User: My target is a DUF2384 domain-containing protein from a Gammaproteobacteria bacterium. How does my 77-residue minibinder sit on it?

Target: MNNVATKMFFRLAEEWGLNRNQQITLLGAPSERTFYRWRSGHIAHLPHDTLERISVLSGIRDATHVLLPIPERANAWVKRPNETFGGRSALDVMLLGRVEHLYQVRRLLESWIA

Starting design: SRRLIRRQRRHIRRLIRRLNRLIELLEEGGDGDATDRARRALADIRDSDDPDDAKIRRLLDLQEEVVEELNKVRPAQ

In silico complex, binder last:
């Protein structure tokens, strides 16, 4: 269970081209030591907040691929500046650091899919 | 096969429903020209004699175009 969640996150991080600090922010700001333990697969327990964040991020990733069937375009969407976020990218909004910012992006995409 | 045809037609119906919603969002965003173009393109695909797989490809292409246009409009206040 925990290995599946972190595996999904690190695959997503690679697809989106996230640097280390961006990954740490999206996971709920674990310490660097904890982050590298998760990256290496030494996972005894993930906090509920981190599991929730990964679930929301996975939903965002899946929604982009529904809307933009060309994978390169889907993976690039989160970094594109757009007027939907006042000229910021969806990734810029998600990097504000709270889980509510992840939900903000997911709710927008859900409104486009539904 | 009959099963494939039913799946493709369900997919077409779903894509048309989604495109109508996305086009409504374009209209709410105030881009009347993009809205009109997208509506005409949707109608052209819907009314065409294309095989179902070709309709799906055209609908997906249109969906990408509309999503790109949505990136350019500010949400309604």
């Amino acid at each position: 269970m925990n290995n599946v969640a972190t595996k999904m996150f690190f695959r997503l991080a690679e697809e989106w081209g996230l640097n280390r600090n961006q990954q740490i922010t999206l996971l709920g700001a674990p310490s660097e030591r904890t982050f590298y333990r998760w990256r290496s697969g030494h996972i005894a327990h993930l906090p509920h907040d981190t599991l929730e964040r990964i679930s929301v991020l996975s939903g965002i990733r899946d929604a982009t691929h529904v809307l933009l069937p060309i994978p390169e375009r889907a993976n690039a969407w989160v970094k594109r500046p757009n007027e939907t976020f006042g000229g910021r990218s969806a990734l810029d909004v998600m990097l504000l650091g709270r889980v509510e910012h992840l939900y903000q992006v997911r709710r927008l995409l859900e409104s486009w899919i539904a | 096969s009959r099963r494939l045809i039913r799946r493709q037609r369900r997919h077409i119906r779903r894509l048309i429903r989604r495109l109508n919603r996305l086009i409504e969002l374009l209209e709410e965003g105030g881009d009347g020209d993009a809205t009109d173009r997208a509506r005409r393109a949707l109608a052209d695909i819907r009314d065409s004699d294309d095989p179902d797989d070709a309709k799906i490809r055209r609908l997906l292409d249109l969906q990408e175009e509309v999503v790109e246009e949505l990136n350019k409009v500010r949400p309604a206040q």

Expert: It rests on its first and third helices. Binder Leu22, Leu25, Val67 and Leu70 surround target Trp112, while binder Arg18 and Arg21 reach target Ile113 and Ala114. Binder Gln63 hydrogen-bonds to the backbone of target Val66 and Leu67, and binder Asn71 to target Trp77. Binder Glu64 and Glu68 form salt bridges with target Arg73 and Arg80, respectively.

All structures and binding effects here, however plausible, are computed rather than measured. Each variant carries substitutions in the binder and is compared with the baseline, the best design so far.

User: Does combining Arg18Phe, Val67Ser, Leu70Val and Arg74His improve affinity?

Expert: No, predicted affinity drops sharply, and no reliable pose emerges. In the baseline, binder Arg18 hydrogen-bonds to the backbone of target Ile113, binder Val67 and Leu70 cover target Trp112, and binder Arg74 grazes target Glu83. Phenylalanine cannot make that hydrogen bond, and serine and valine offer less nonpolar surface than the residues they replace, but no single substitution can be blamed.

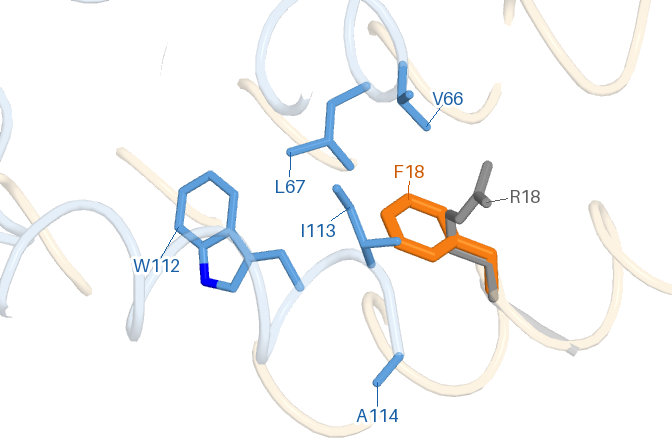
Arg18Phe overlaid on the baseline pose near target Trp112 and Ile113, with the old side chain gray, the new one orange and target residues blue. In every panel, a dashed line is a polar contact in that particular model; only those that persist from model to model count as bonds in the text.

User: Is Leu70Tyr worth synthesizing for tighter binding?

Expert: No, it is predicted to bind far worse. Binder Leu70, on helix 3, lies against target Trp112, and with tyrosine the binder cannot be placed with confidence. The larger, stiffer ring may not fit beside the tryptophan.

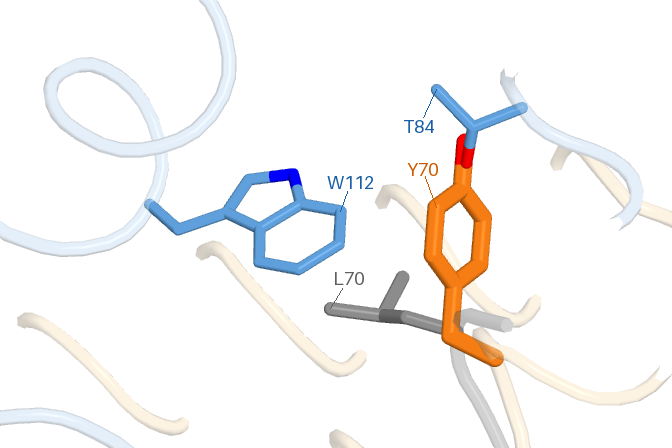
Leu70Tyr with target Thr84 and Trp112.

User: Is binding lower or higher after Arg74His alone?

Expert: Higher, by prediction, so this becomes the baseline. In the loop after helix 3, binder Arg74 only brushes target Glu83, whereas histidine settles against target Thr84, a contact binder Pro75 gives up. A compact ring may suit this edge better than a long, flexible chain.

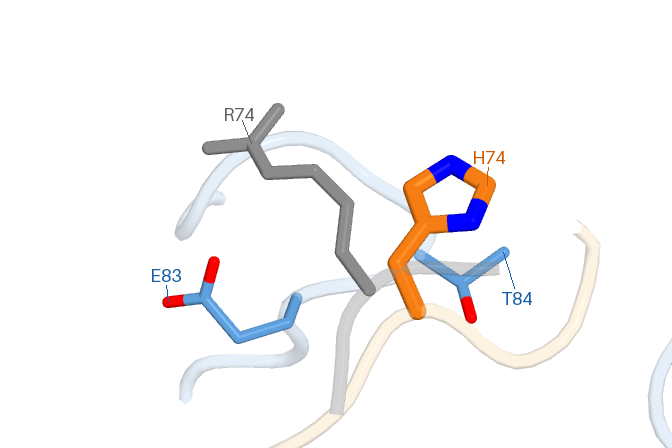
Arg74His with target Glu83 and Thr84.

User: Is Leu25Ile with Val73Ile deleterious to binding?

Expert: Yes, it is predicted to be severely deleterious. Binder residue 25, on helix 1, still meets target Trp112, and loop residue 73 still skims target Glu83 and Thr84. Elsewhere, binder Glu64 loses its packing against target Pro69 and Ile70, while binder Pro75 regains target Thr84. That suggests a shifted fit, though the contacts hardly explain so large a loss.

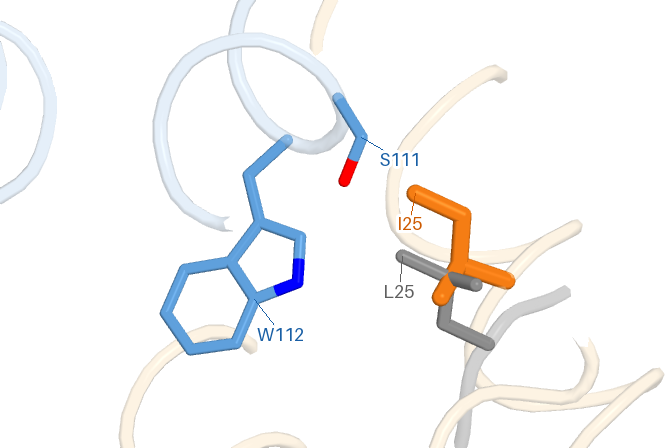
Leu25Ile with target Ser111 and Trp112.

User: How would Leu22Met, Gln63Arg, Glu64Ala and His74Tyr change the interaction?

Expert: They are expected to weaken it greatly, leaving no dependable pose. The original binder residues supply packing against target Trp112 and Thr84, hydrogen bonds to the backbone of target Val66 and Leu67, and a salt bridge to target Arg73. With all these at stake together, the cause is unresolved.

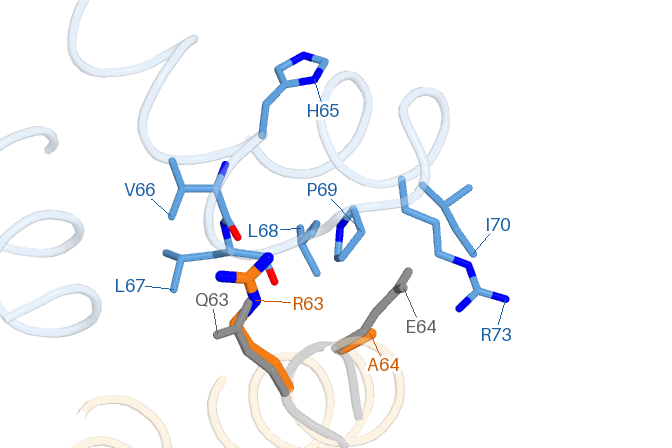
Glu64Ala and Gln63Arg overlaid on the baseline pose near target Val66, Leu67 and Arg73.

User: Does Gln63Phe disrupt association with the target?

Expert: Yes, modelled association is badly disrupted, with no convincing placement. The amide of binder Gln63, on helix 3, hydrogen-bonds to the backbone of target Val66 and Leu67. A phenyl ring would probably cover those polar groups without satisfying them.

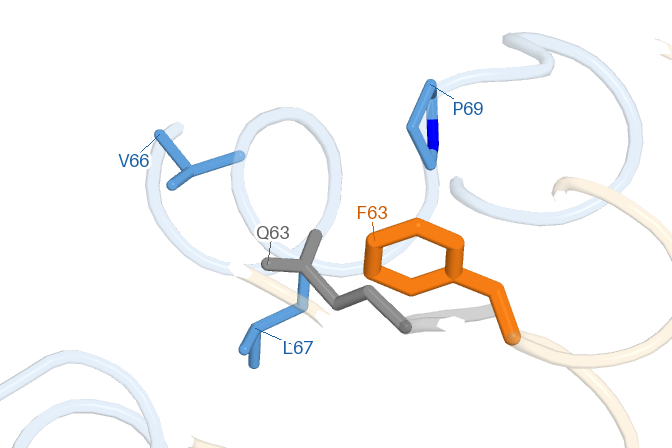
Gln63Phe with target Val66, Leu67 and Pro69.

User: Do Arg21His and Asn71Met improve affinity?

Expert: Yes, predicted affinity improves, and both join His74 in the baseline. On helix 1, binder Arg21 scarcely reaches the target, but histidine hydrogen-bonds to the backbone of target Ser111 and leans on target Trp112 and Ala114. On helix 3, binder Met71 trades asparagine's hydrogen bond to target Trp77 for packing against target Trp77, Arg80 and Asn82, keeping the backbone hydrogen bond to target Glu83. Contact with target Thr84 passes from binder His74 back to Pro75. Closer packing plausibly helps, but either substitution could be responsible.

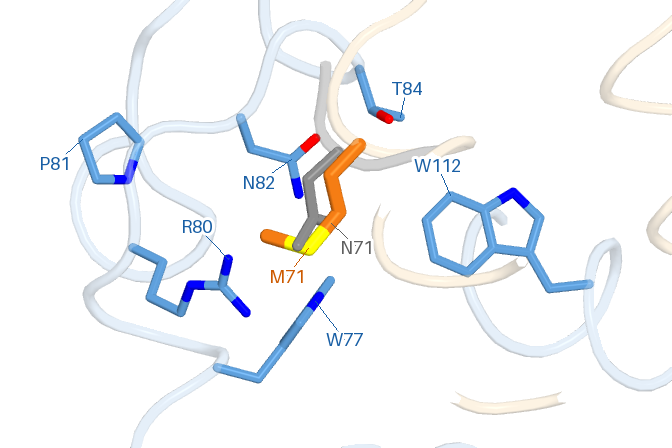
Asn71Met with target Trp77, Arg80 and Asn82.

User: Is Glu24Arg worth making if I want tighter binding?

Expert: Probably not; predicted binding looks unchanged, so the baseline stays. Neither side chain at this helix 1 position keeps a steady hold on the target, which likely explains why reversing the charge matters so little.

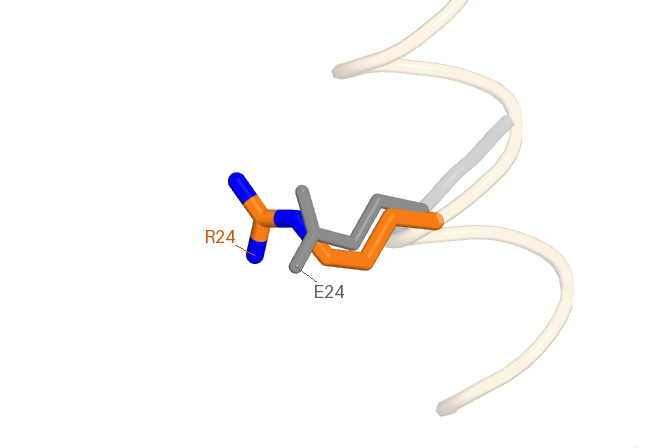
Glu24Arg, with no target residue near enough to be drawn.

User: Is binding lower or higher with Leu60Val and His74Trp?

Expert: Much lower, by prediction. Binder Val60, on helix 3, keeps leucine's contact with target Pro69. Where binder His74 only grazes target Glu83, tryptophan spreads across the target loop from Glu83 to Gly86. Binder Glu64 also gains a hydrogen bond to the backbone of target Ile70, and binder Met71 reaches target Trp112. These contacts don't explain the loss, and they show that touching more of the target need not help.

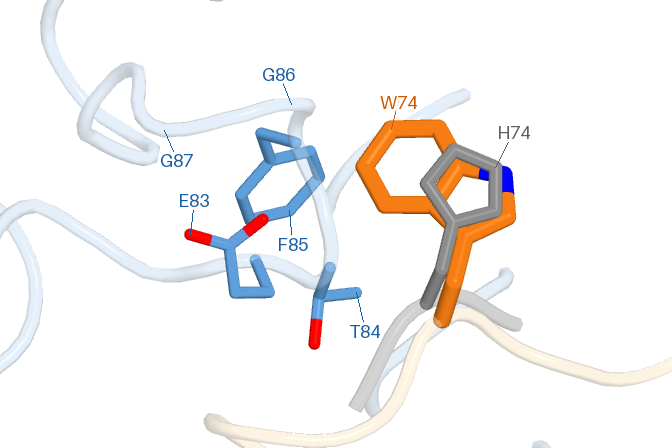
His74Trp with target Glu83, Thr84, Phe85 and Gly86.

User: Is His74Lys deleterious?

Expert: No, it is predicted to be neutral, and His74 stays. Both side chains merely brush target Glu83, so the added positive charge apparently finds no steady salt bridge there.

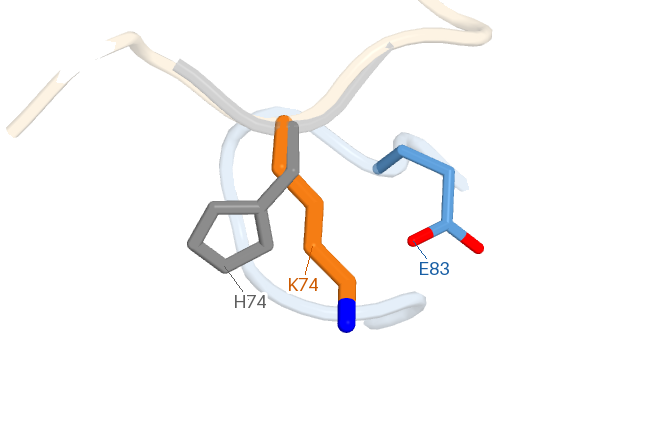
His74Lys with target Glu83.

User: How would Gln63Glu change the interaction?

Expert: It would weaken it greatly, according to the prediction, and the pose becomes uncertain. Glutamate has nearly the shape of binder Gln63, but its side chain is charged and cannot donate hydrogen bonds. Together with the phenylalanine result, this suggests that the backbone of target Val66 and Leu67 needs a donor.

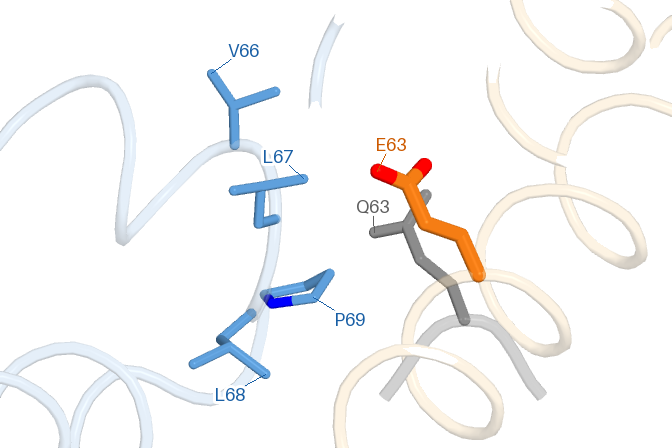
Gln63Glu with target Val66, Leu67, Leu68 and Pro69.

User: Do Arg18Tyr and Glu68Gln disrupt association?

Expert: Yes, computed association is severely disrupted, and no trustworthy pose remains. In this baseline, binder Arg18 lightly touches the target around Trp112 and Ile113, while binder Glu68 pairs with target Arg80. Neutralizing that salt bridge may hurt, as may adding a bulky ring to helix 1; the two effects aren't separated.

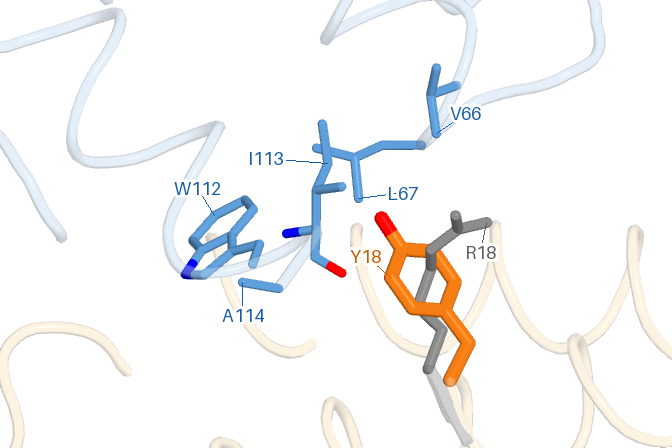
Arg18Tyr with target Val66, Leu67, Trp112 and Ile113.

User: Does Glu68Arg improve affinity?

Expert: No, predicted affinity drops. This helix 3 position loses its salt bridge to target Arg80 and instead holds a positive charge close to target Arg73 and Arg80. Repulsion in place of attraction is the likely cause.

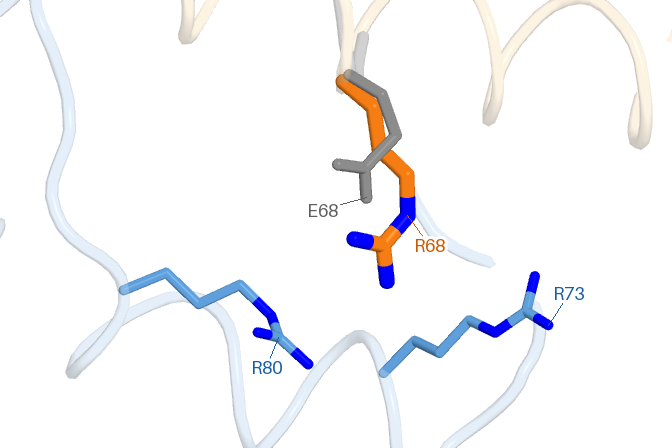
Glu68Arg with target Arg73 and Arg80.

User: Is a variant with Leu22Lys and Glu64Ser worth synthesizing?

Expert: No, it is expected to bind far worse and has no reliable placement. Binder Leu22, on helix 1, lies against target Trp112, while binder Glu64 rests on target Leu68 and pairs with target Arg73. Burying lysine's charge in a nonpolar cluster could be costly, although this variant doesn't isolate it.

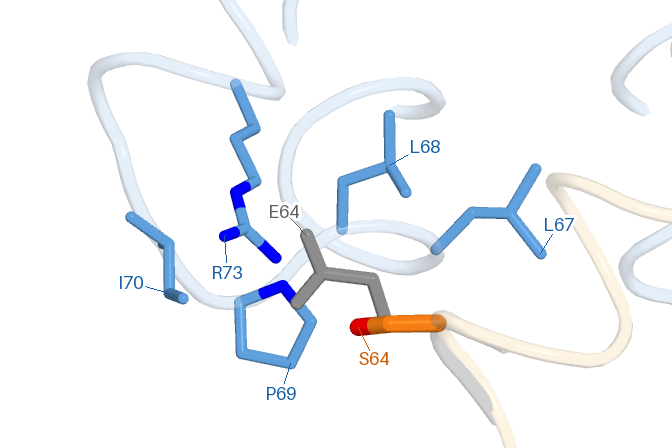
Glu64Ser overlaid on the baseline pose near target Leu68 and Arg73.

User: Is binding lower or higher after Gln63Ser and Glu64Met?

Expert: Far lower, as modelled. Binder Ser63 only grazes target Leu67, losing glutamine's hydrogen bonds to the target backbone. Binder Met64 lies along target Leu68, Pro69 and Ile70 but gives up the salt bridge to target Arg73. Serine is probably too short to stand in for glutamine, though methionine may share the blame.

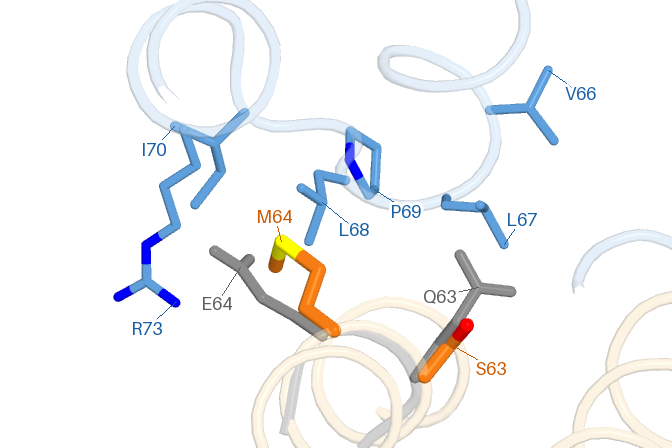
Glu64Met and Gln63Ser with target Val66, Leu67, Pro69 and Arg73.

User: Is the combination of His21Asn, Leu60Phe, Glu68Ser and Lys72Glu deleterious?

Expert: Yes, strongly so in the prediction. Binder Asn21 keeps the hydrogen bond to target Ser111 but loses histidine's packing against target Trp112, which binder Met71 now touches. Binder Ser68 reduces the salt bridge with target Arg80 to a hydrogen bond. Binder residue 60 still meets target Pro69, and binder residue 72 still skims target Glu83. The lost ring and ion pair are plausible, unproven causes.

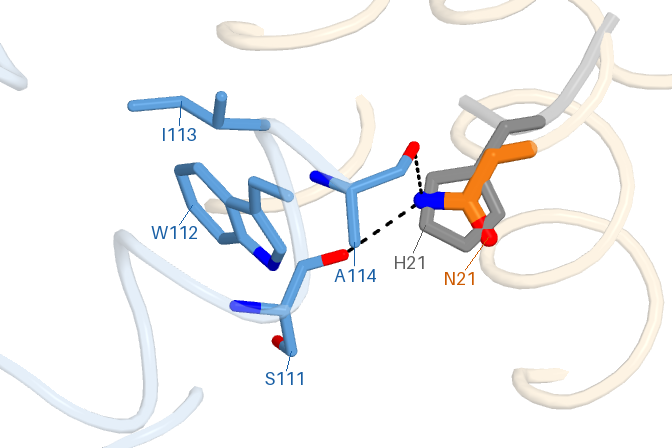
His21Asn with target Ser111, Trp112 and Ala114.

User: How would Leu22Met, Asp61Ala, Glu64Ala and Glu68Asp change the interaction?

Expert: They are predicted to strengthen it, and all four enter the baseline. Binder Met22 keeps the contact with target Trp112 and adds target Leu67. On helix 3, binder Ala64 gives up glutamate's packing and its salt bridge to target Arg73, but binder Asp68 now pairs with that arginine as well as target Arg80. Binder residue 61 has no steady contact before or after. One well-placed carboxylate may do the work of two, though no substitution earns the credit alone.

Leu22Met and Glu64Ala also appear in the earlier variant with Gln63Arg and His74Tyr, so a poor combination need not condemn all its members.

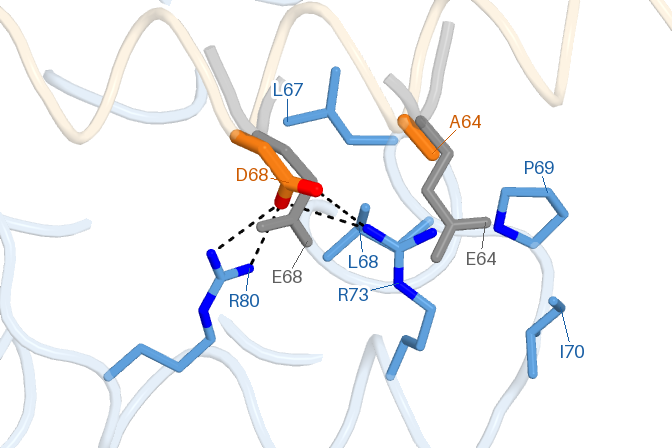
Glu64Ala and Glu68Asp with target Leu68, Arg73 and Arg80.

User: Does Ala64Ser disrupt association?

Expert: No, predicted association is essentially unaffected, and Ala64 stays. Both small side chains lightly touch target Leu67, Leu68 and Arg73, and serine also brushes target Pro69. With binder Asp68 serving both target arginines, little seems to depend on this choice.

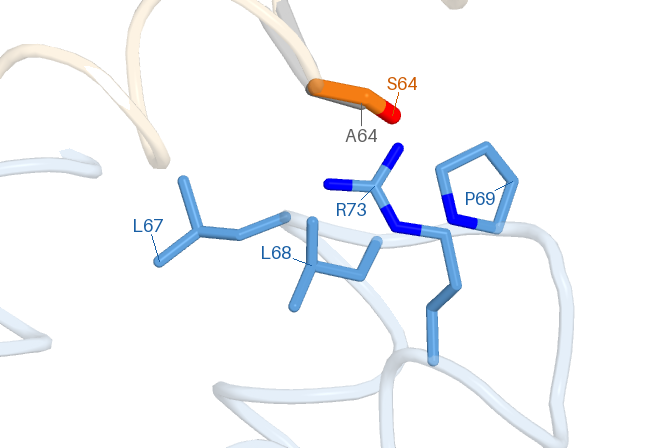
Ala64Ser with target Leu67, Leu68, Pro69 and Arg73.

User: Do Asp68Pro and Val73Met improve affinity?

Expert: No, predicted affinity falls steeply. Binder Pro68 loses the salt bridges to target Arg73 and Arg80, while binder Met73, like valine, hardly reaches target Glu83 and Thr84. Target Trp112 loses contact with binder Met22 and gains it with binder Met71. Proline is the likelier culprit, since it removes the charge and can distort helix 3, but it isn't tested alone.

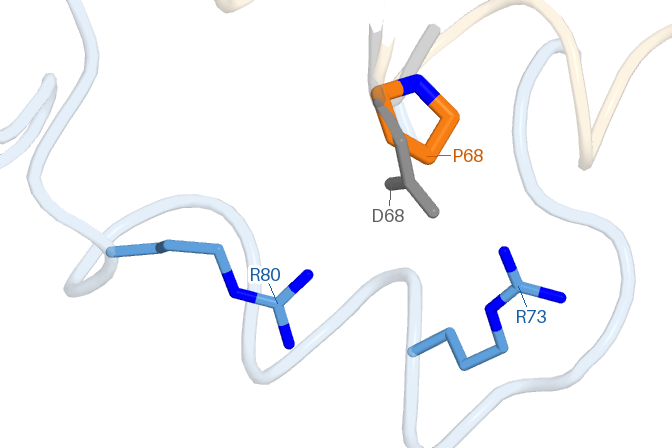
Asp68Pro with target Arg73 and Arg80.

User: Which design is best overall?

Expert: The one carrying Arg21His, Leu22Met, Asp61Ala, Glu64Ala, Glu68Asp, Asn71Met and Arg74His. It is predicted to bind far better than the starting design, with a confidently modelled interface.

Final design: SRRLIRRQRRHIRRLIRRLNHMIELLEEGGDGDATDRARRALADIRDSDDPDDAKIRRLLALQAEVVDELMKVHPAQ

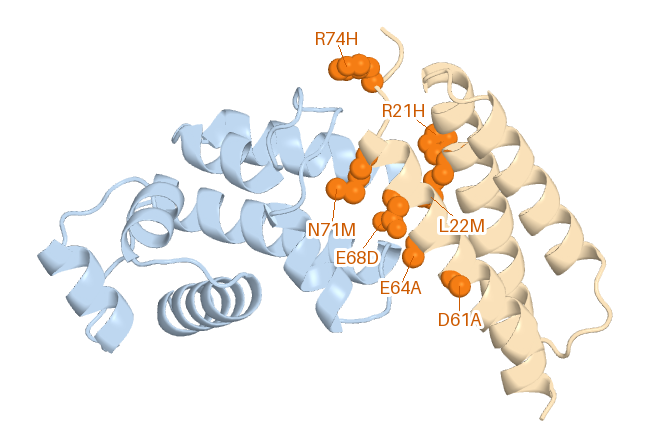
The whole final complex, with the target pale blue, the binder pale orange and side chains that differ from the start as orange spheres.

User: What does this target want from a binder?

Expert: The predictions favor a nonpolar cluster around target Trp112, formed by binder Met22, Leu25, Val67 and Leu70. Beside it, binder His21 combines ring packing with a hydrogen bond to the backbone of target Ser111, and binder Met71 lays a flexible, nonpolar chain against target Trp77, Arg80 and Asn82. Binder Arg18, Leu60 and Pro75 complete the rim at target Ile113, Pro69 and Thr84.

They also favor polar anchors: glutamine at binder position 63, to reach the backbone of target Val66 and Leu67, and an acid at binder position 68, where aspartate in the best design engages target Arg73 and Arg80. There is more freedom at binder positions 24 (glutamate or arginine), 64 (alanine or serine, alongside Asp68) and 74 (histidine or lysine).

They argue against replacing binder Gln63, putting a positive charge at position 68 or placing tyrosine at position 70. Less certainly, because the evidence comes from combined substitutions, they disfavor an uncharged residue at binder position 68 and polar or charged side chains within the nonpolar cluster around target Trp112.